# Reading the interface between a minibinder and a SpoIIAA-like protein

The target, a SpoIIAA-like protein from Hymenobacter or one domain of it: MEVLYDSPPLTVSYDPVQQCLYVEWRGNHTAASARSGGEQVLACLRRQPCHKMLNDNTQVTSEWEQAARWVGGEYYQRLAELQMRYVAWVCPTSWSARRSMEAAMHFVTAPTVLLFDDVASAYTWLVRQ

The starting minibinder, 63 residues long: KRTPAELRRLRDAALRHAREAADDNRANGGRGRLFIVRVVVDGVSGLFEYDSRTDSLTLYDND

In silico complex, binder last:
Amino acid sequence: MEVLYDSPPLTVSYDPVQQCLYVEWRGNHTAASARSGGEQVLACLRRQPCHKMLNDNTQVTSEWEQAARWVGGEYYQRLAELQMRYVAWVCPTSWSARRSMEAAMHFVTAPTVLLFDDVASAYTWLVRQ
Amino acid sequence: KRTPAELRRLRDAALRHAREAADDNRANGGRGRLFIVRVVVDGVSGLFEYDSRTDSLTLYDND
């Protein structure tokens, strides 16, 4: 696992064996921090192209529904434009943050994205893709 | 917008991915029942909900 970006709210790593990005979001996020973190993930994908991403939101503690349109629409679309094909999106334990993810899913047109309740199931599915 | 053939391909892909996800969840000791799936096939997209209890798929984003 190679660390590409590391900060208190966001870590982006690359698994060269499975050829996937691992993106861990942590803590409270707003529309601004979601956009800022998303730009960092996009920059990482430009430096390390790959087709699979595990988007880990298990440690996200706040609602971010006001960012759902940007996350599901523009952010995921830009990932797909950089040839991302599969995203395993892991839900936080917080119900309010889960609703933000469900709202974002309505805006997604690309890539293929599945919601999971745990990282292990997300990882198992993702490596088969 | 989407043709019947496109919708059939989207449903087939969604069902395959959702069944895999549900099987993995059970294998890992999970009790998940509902799985949200966005699939893209040949540039066409569809959003589905899969119920593993009934093995059924519902289309969420209509034309």
């Amino acid at each position: 696992m190679e660390v590409l970006y590391d900060s208190p709210p966001l870590t982006v790593s690359y698994d060269p064996v499975q050829q996937c990005l691992y993106v861990e979001w942590r803590g409270n996020h707003t529309a601004a921090s979601a956009r800022s973190g998303g730009e960092q993930v996009l920059a990482c994908l430009r430096r390390q192209p790959c087709h699979k991403m595990l988007n880990d939101n298990t440690q996200v503690t706040s609602e971010w529904e006001q960012a759902a349109r940007w996350v599901g629409g523009e952010y995921y679309q830009r990932l797909a434009e950089l040839q991302m094909r599969y995203v395993a999106w892991v839900c936080p334990t917080s119900w309010s943050a889960r609703r933000s993810m469900e709202a974002a899913m309505h805006f997604v047109t690309a890539p293929t994205v599945l919601l999971f309740d745990d990282v292990a199931s997300a990882y198992t599915w993702l490596v088969r893709q | 917008k989407r043709t019947p053939a496109e919708l059939r391909r989207l449903r087939d892909a969604a069902l395959r991915h959702a069944r895999e996800a549900a099987d993995d969840n059970r294998a890992n000791g999970g009790r998940g029942r509902l799985f949200i799936v966005r699939v893209v096939v040949d540039g066409v997209s569809g959003l589905f909900e899969y119920d593993s209890r009934t093995d059924s798929l519902t289309l969420y984003d209509n034309d």

The site centers on a target strand running from Thr112 to Phe116, which pairs with the binder's first strand. On one side, the binder's helix lies against the target's Ser121, Thr124, Trp125 and Arg128. On the other, its second strand meets the target's Met105, His106 and the loop that follows.

Every structure and binding outcome here is computed, and none has been measured. Each variant is built on and compared with the best design so far, called the template. Mutations always refer to the binder.

## 1. A21F/V40P

Helix residue Ala21 touches target Phe116, while Val40, on the first strand, meets target Ala110, Pro111 and Thr112. Does A21F/V40P make the binder stickier in the model?

No, far less sticky, and no reliable complex emerges. The phenylalanine ring may crowd the helix against the target, but this pair alone cannot assign blame.

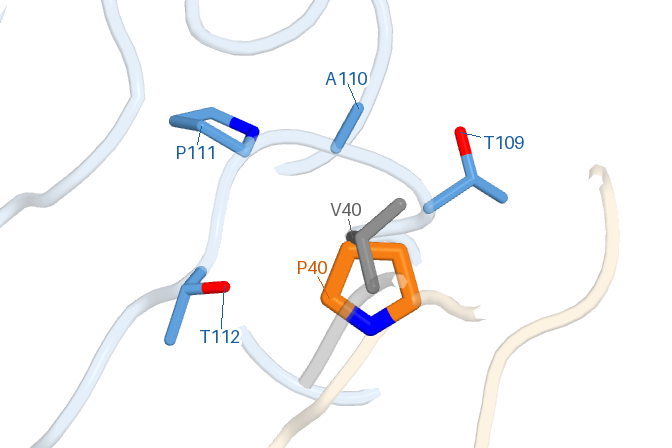
V40P beside target Thr109 to Thr112, with the old side chain gray, the new one orange and target residues blue. The close-ups each come from a single predicted structure, whose polar contacts are dashed; the discussion ignores those that don't recur across predictions.

## 2. I36L/R38N

On the first strand, Ile36 rests against target Met105 and Leu115, and Arg38 hydrogen-bonds to the target backbone at Met105 and Val108. With I36L/R38N, would we predict a poorer binder?

No, one about as good. Leu36 keeps the old contacts and adds target Glu102. The shorter Asn38 bonds to target Pro111's backbone instead. The strands stay paired, which may explain the tolerance. Neither mutation is kept.

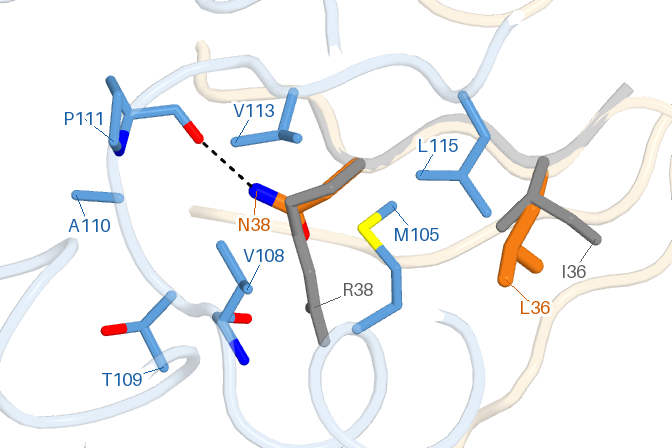
I36L/R38N with target residues including Met105, Val108, Pro111, Val113 and Leu115.

## 3. H17R/I36A

His17, in the helix, lies against target Leu114 and Trp125, and Ile36 covers target Met105 and Leu115. Does H17R/I36A damage the interface?

Yes, predicted binding suffers greatly, and the binder's placement becomes uncertain. Losing the histidine ring, shortening side chain 36, or both may leave too little packing.

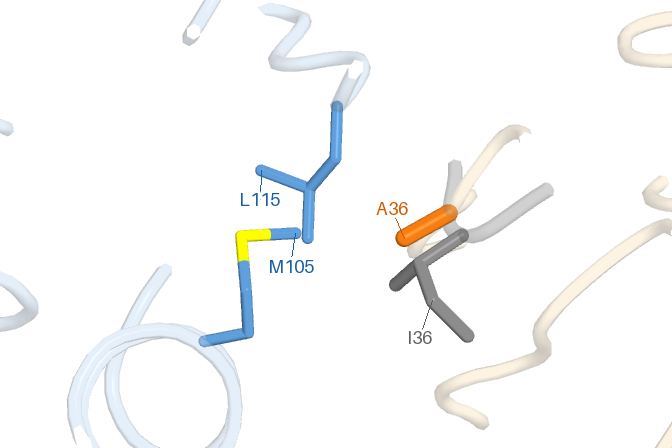
I36A beside target Met105 and Leu115.

## 4. D24W/S45R

Helix residue Asp24 forms a salt bridge with target Arg128, and Ser45, on the second strand, hydrogen-bonds to target Thr109's backbone. Does D24W/S45R tighten or loosen the modelled complex?

It loosens it sharply, leaving no trustworthy arrangement. Both new side chains are much larger, and either may not fit.

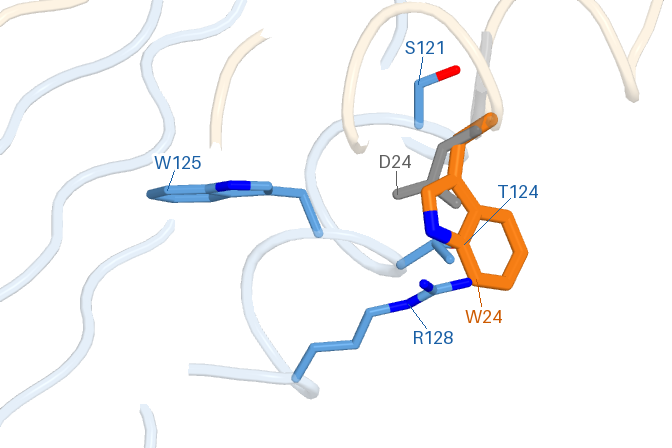
D24W overlaid on the template's pose, with target Ser121, Thr124, Trp125 and Arg128.

## 5. N25R/I36Y

Helix residue Asn25 only grazes target Asp118 and Ser121, while Ile36 contacts target Met105 and Leu115. True or false: N25R/I36Y is predicted to favor binding.

False; it is about unchanged, and the template stays. Arg25 gains a salt bridge to target Asp117 and a hydrogen bond to target Leu115's backbone. Tyr36 touches target Glu102 and Leu115 but loses its own backbone bond, so gains and losses may cancel.

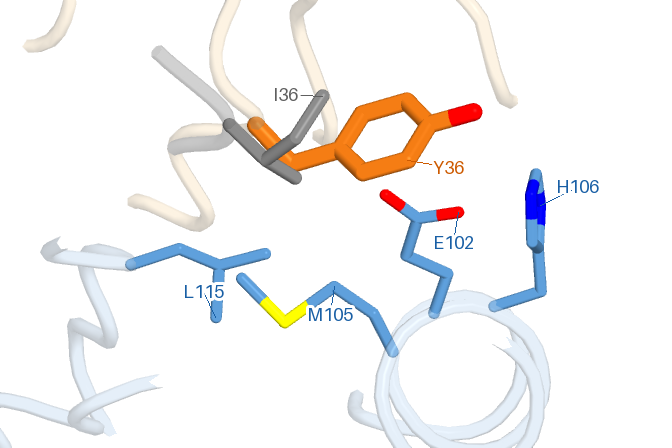
I36Y among target Glu102, Met105, His106 and Leu115.

## 6. I36Q/V40P

Ile36 pairs with target Leu115, and Val40 touches target Ala110 and Pro111 while its backbone bonds to Thr112. Does I36Q/V40P cost any predicted binding?

No, it gains a great deal, and this variant becomes the template. Gln36 preserves the pairing. Pro40 gives up the hydrogen bond but nestles against all three target residues, and binder His17 gains target Tyr86 and Thr112. Proline's rigid ring may suit this loop, though neither mutation is isolated. Its presence here points to Phe21 as the likelier problem in variant 1.

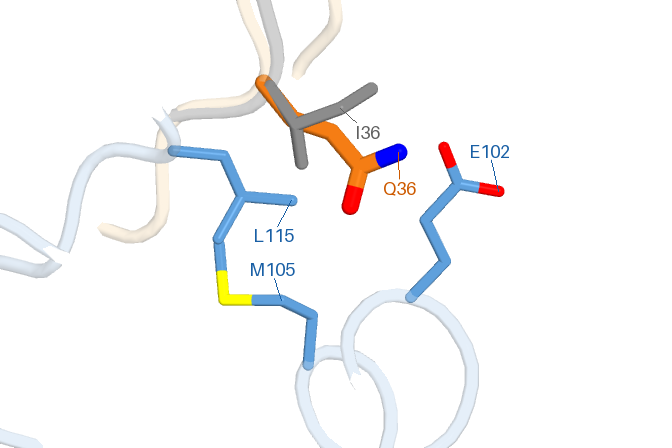
I36Q beside target Glu102, Met105 and Leu115.

## 7. V39I/S45F

First-strand Val39 brushes target Thr112, and Ser45 bonds to target Thr109's backbone. Should we expect V39I/S45F to make the binder stickier?

No, it is predicted to be far less sticky, with no dependable docking. Phenylalanine replaces a hydrogen-bonding hydroxyl with bulk, a plausible cause, although Ile39 may contribute.

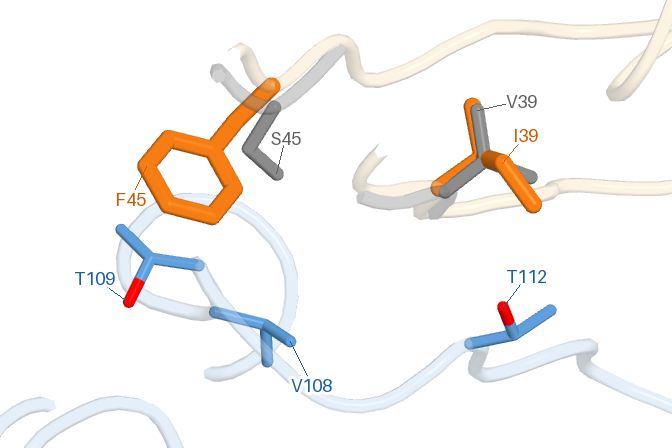
V39I/S45F with target Val108, Thr109 and Thr112.

## 8. A21L/L47V

Ala21 faces target Phe116, and Leu47, on the second strand, leans on target Met105 and His106. Suppose A21L/L47V were present. Would the modelled binder be poorer?

Yes, much poorer, and its position is unresolved. Valine may be too short to reach the target helix, though the added bulk at 21 cannot be ruled out here.

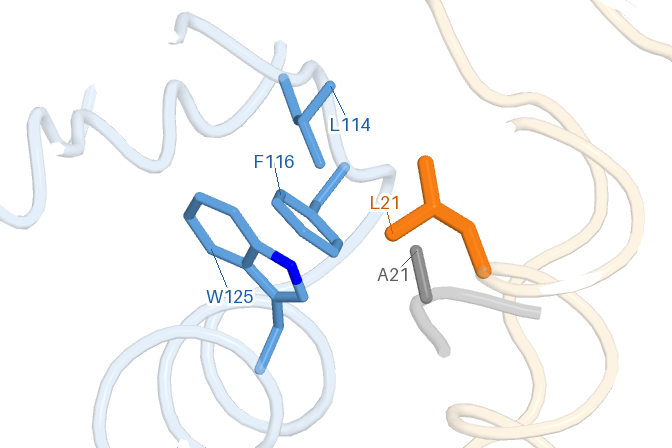
A21L beside target Leu114, Phe116 and Trp125.

## 9. N28D/L47G

Helix residue Asn28 touches target Ala120 and hydrogen-bonds to Thr124, while Leu47 covers target Met105 and His106. Does N28D/L47G harm the interface?

Yes, computed binding suffers badly, with no convincing complex. Glycine removes the hydrophobic side chain and may destabilize the strand. A new negative charge near target Asp118 could also hurt.

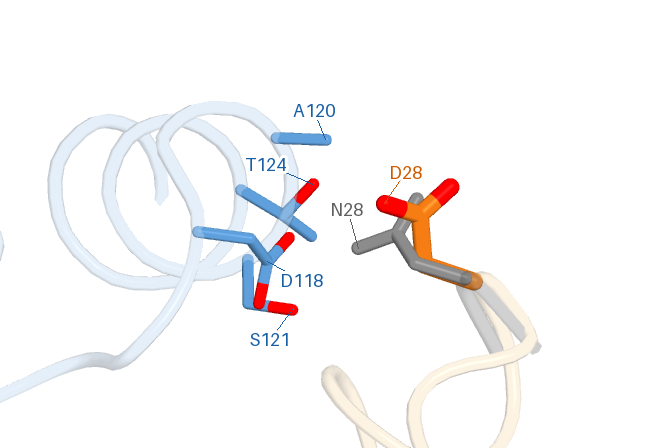
N28D overlaid on the template's pose, with target Asp118, Ala120, Ser121 and Thr124.

## 10. R38K/L47M

Arg38 now bonds to the target backbone at Met105, His106 and Val108, and Leu47 touches the first two. In the model, does R38K/L47M tighten or loosen the complex?

It loosens it greatly. Lys38 keeps those bonds but loses contact with target Thr109, Met47 loses target His106, and binder Ser45 no longer bonds to Thr109. These modest changes hardly explain so large a drop, but this patch may demand a precise shape.

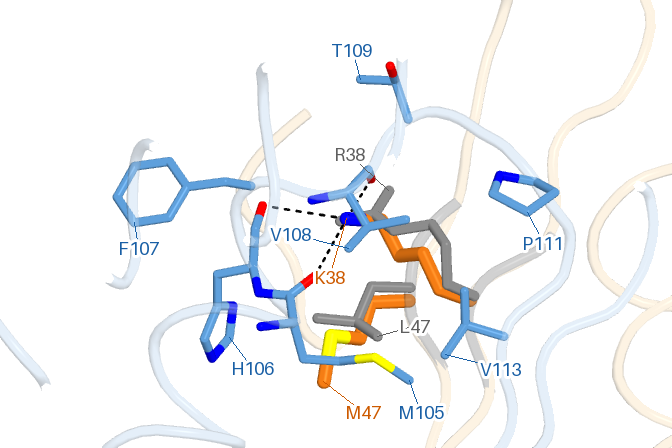
R38K/L47M with target Met105 to Thr109, Pro111 and Val113.

## 11. A21M/S45D

Ala21 sits against target Phe116, and Ser45 bonds to target Thr109's backbone. True or false: A21M/S45D would favor predicted binding.

False; it strongly disfavors it, and the model cannot place the binder reliably. Aspartate cannot donate a hydrogen bond as serine does, and methionine may be too long. Either could be responsible.

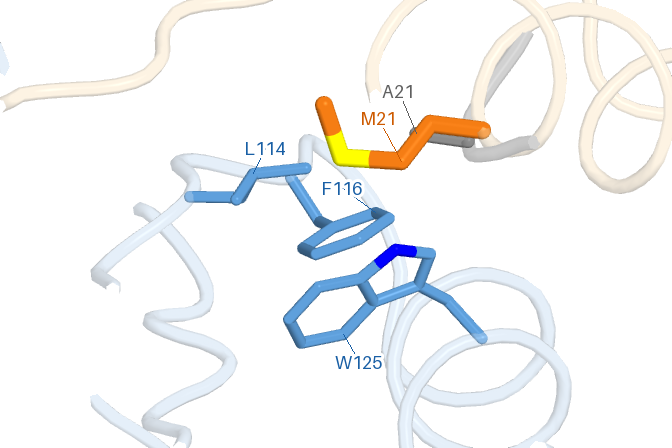
A21M overlaid on the template's pose, with target Leu114, Phe116 and Trp125.

## 12. N25V/N28Y

In this template, Asn25 and Asn28 hydrogen-bond to target Ser121 and Thr124, respectively. Does N25V/N28Y cost us anything?

Yes, predicted binding falls. Val25 touches Ser121 without bonding to it, while Tyr28 keeps a bond to Thr124. The missing polar contact or the bulkier ring may account for the loss.

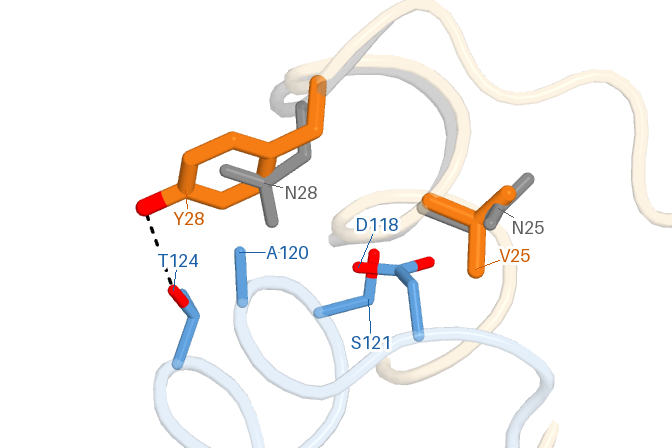
N25V/N28Y beside target Asp118, Ala120, Ser121 and Thr124.

## 13. E20Q/G30R

Helix residue Glu20 touches target Arg128 and hydrogen-bonds to Gln129, while Gly30, in a loop, makes no lasting target contact. Does E20Q/G30R make the modelled binder stickier?

Yes, stickier, and both mutations enter the template. Gln20 keeps the same partners. Arg30 reaches target Ala120, Ser121 and Thr124, bonding to the last, and binder Arg33 gains a backbone bond with target Asp117. The newly engaged loop is a plausible reason, though the two mutations are not separated.

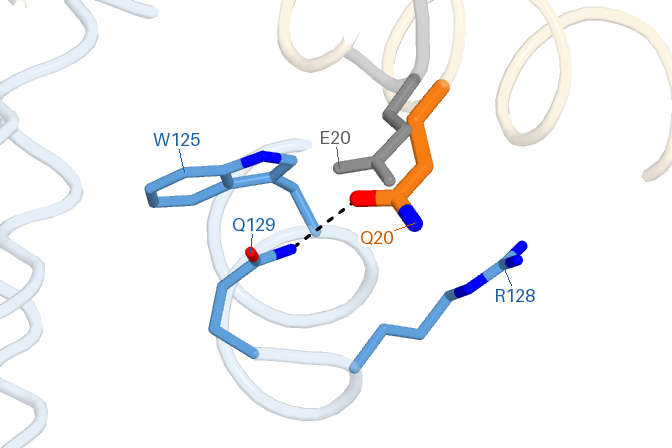
E20Q beside target Trp125, Arg128 and Gln129.

## 14. Q20M/P40L

Gln20 bonds to target Gln129, and Pro40 fits against target Ala110, Pro111 and Thr112. Would Q20M/P40L give a poorer binder?

Yes, the prediction is poorer. Met20 touches target Trp125 and Arg128 but loses the hydrogen bond, and Leu40 retains only Ala110. Added hydrophobic surface apparently does not replace those specific contacts.

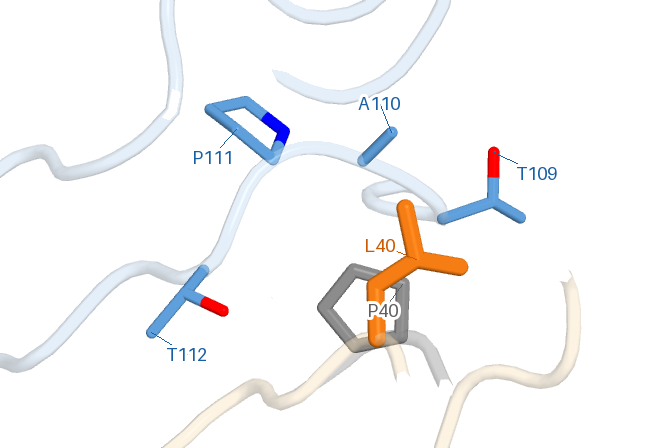
P40L beside target Thr109 to Thr112.

## 15. D24S/F35G

Asp24 makes its salt bridge to target Arg128, and first-strand Phe35 contacts target Cys91, Arg98 and Leu115 to Asp117. Does D24S/F35G damage the interface?

No, predicted binding holds, though the template stays. Ser24 touches target Thr124 and bonds to Trp125's backbone, while Gly35 has no steady partner. A benefit at 24 might offset a loss at 35, but the contacts do not explain why removing the ring is tolerated.

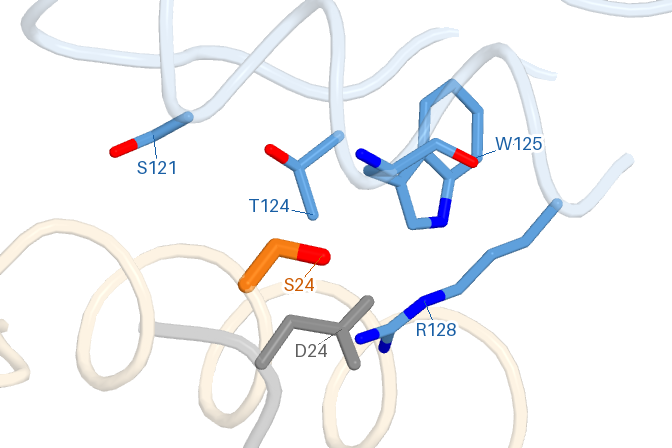
D24S among target Ser121, Thr124, Trp125 and Arg128.

## 16. D24A/Y60L

Asp24 lies against target Thr124 and Arg128, whereas loop residue Tyr60 has no consistent target contact. Does D24A/Y60L tighten or loosen the computed complex?

It tightens it, and this variant becomes the template. Ala24 tucks against target Ser121, Thr124 and Trp125, and binder His17 gains hydrogen bonds to target Trp125 and Gln129. Leu60 merely skims target His106. A snug helix may be worth more than the salt bridge, although Leu60 could contribute.

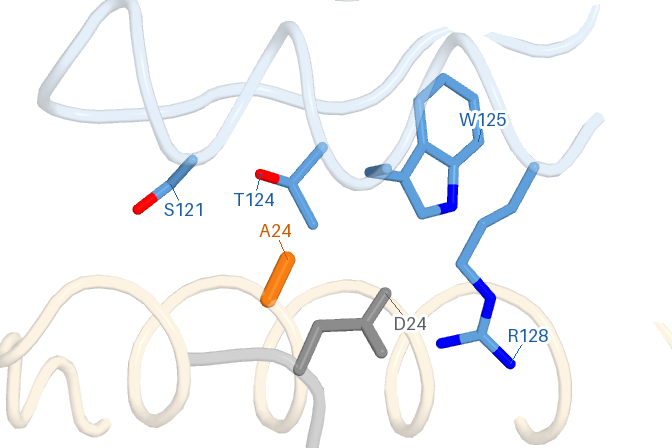
D24A among target Ser121, Thr124, Trp125 and Arg128.

## 17. A21L/D23T

Ala21 contacts target Phe116, and nearby Asp23 scarcely reaches target Arg128. True or false: A21L/D23T would favor binding in the model.

False; it is about the same, and neither mutation is kept. Leu21 adds target Leu114 and Thr23 makes no steady contact, while binder His17 loses its new hydrogen bonds. Leucine can evidently fit here, which casts suspicion on Val47 in variant 8, although the templates differ.

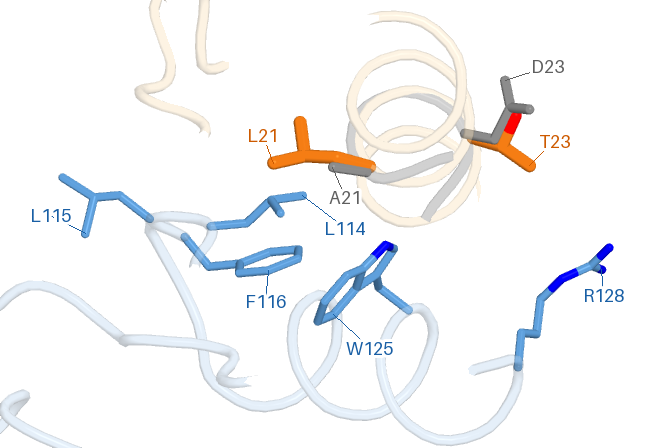
A21L/D23T with target Leu114 to Phe116, Trp125 and Arg128.

## 18. A21K/L47A

Ala21 meets target Phe116, and Leu47 meets target Met105 and His106. Does A21K/L47A carry a cost?

Yes, much predicted binding is lost. Lys21 keeps Phe116 and bonds to target Leu115's backbone, but Ala47 falls out of contact and binder His17 leaves target Trp125. Lost packing at 47 and a charge in hydrophobic surroundings are both plausible causes.

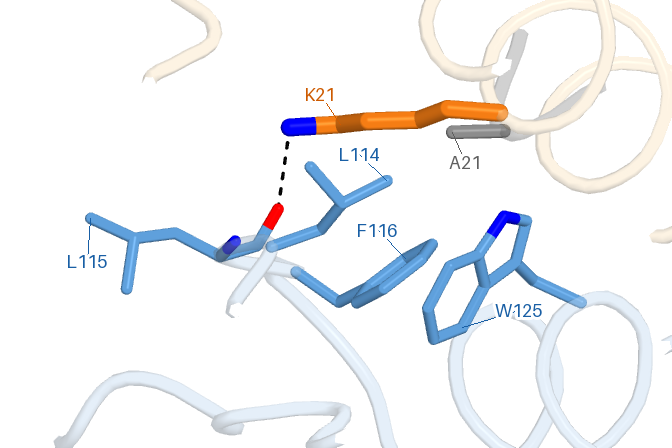
A21K beside target Leu114 to Phe116 and Trp125.

## 19. P40K/L47F

Pro40 spans target Ala110 to Thr112, and Leu47 rests on target Met105 and His106. Does P40K/L47F make the binder stickier?

No, it is predicted to be less sticky. Phe47 keeps both partners, but Lys40 touches only Ala110, and binder Arg38 loses its bond to target His106. The resemblance to variant 14 suggests that losing proline matters.

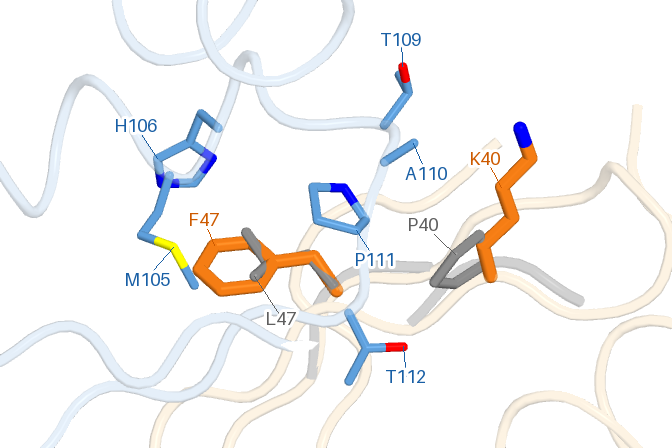
P40K/L47F with target Met105, His106 and Thr109 to Thr112.

## What this target wants from a binder

The best design is variant 16, which carries E20Q/D24A/G30R/I36Q/V40P/Y60L and is predicted to bind far better than the start.

Its sequence: KRTPAELRRLRDAALRHARQAADANRANGRRGRLFQVRVPVDGVSGLFEYDSRTDSLTLLDND

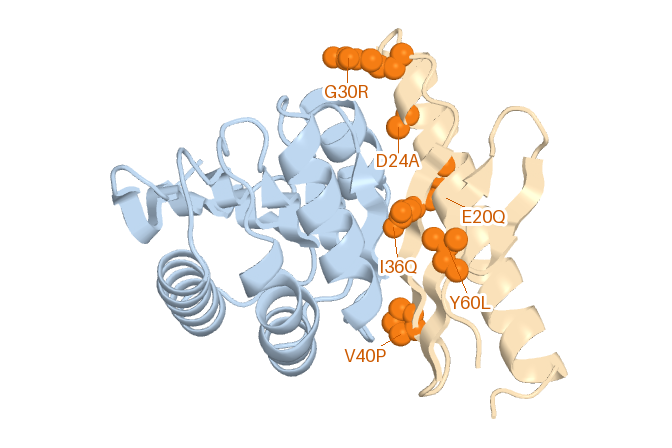
The whole final complex, with the target pale blue, the binder pale orange and side chains that differ from the start as orange spheres.

Because mutations come in pairs, preferences at single positions are inferences. The predictions favor a binder strand whose residues 36 and 38 pair with target Leu115 and Val113. Position 36 accepts glutamine, isoleucine, leucine or tyrosine. Arginine at 38 supplies hydrogen bonds to the target backbone, though asparagine is tolerated, and proline at 40 fits target Ala110 to Thr112.

On the second strand, they favor a small hydrogen-bond donor at 45 and leucine at 47, against target Met105 and His106. Every variant altering either position ranks lower.

Along the binder helix, they favor histidine at 17 against target Leu114 and Trp125, alanine or possibly leucine at 21, and a small residue at 24. Neutral amides at 20, 25 and 28 bond to target Gln129, Ser121 and Thr124. Arginine at 30 extends the interface, forming a salt bridge with target Asp118 in the final model.

The predictions argue against aromatic bulk at 21, 24 or 45, charge at 21 or 45, a shortened side chain at 47, and trading the proline at 40 for a longer, flexible residue.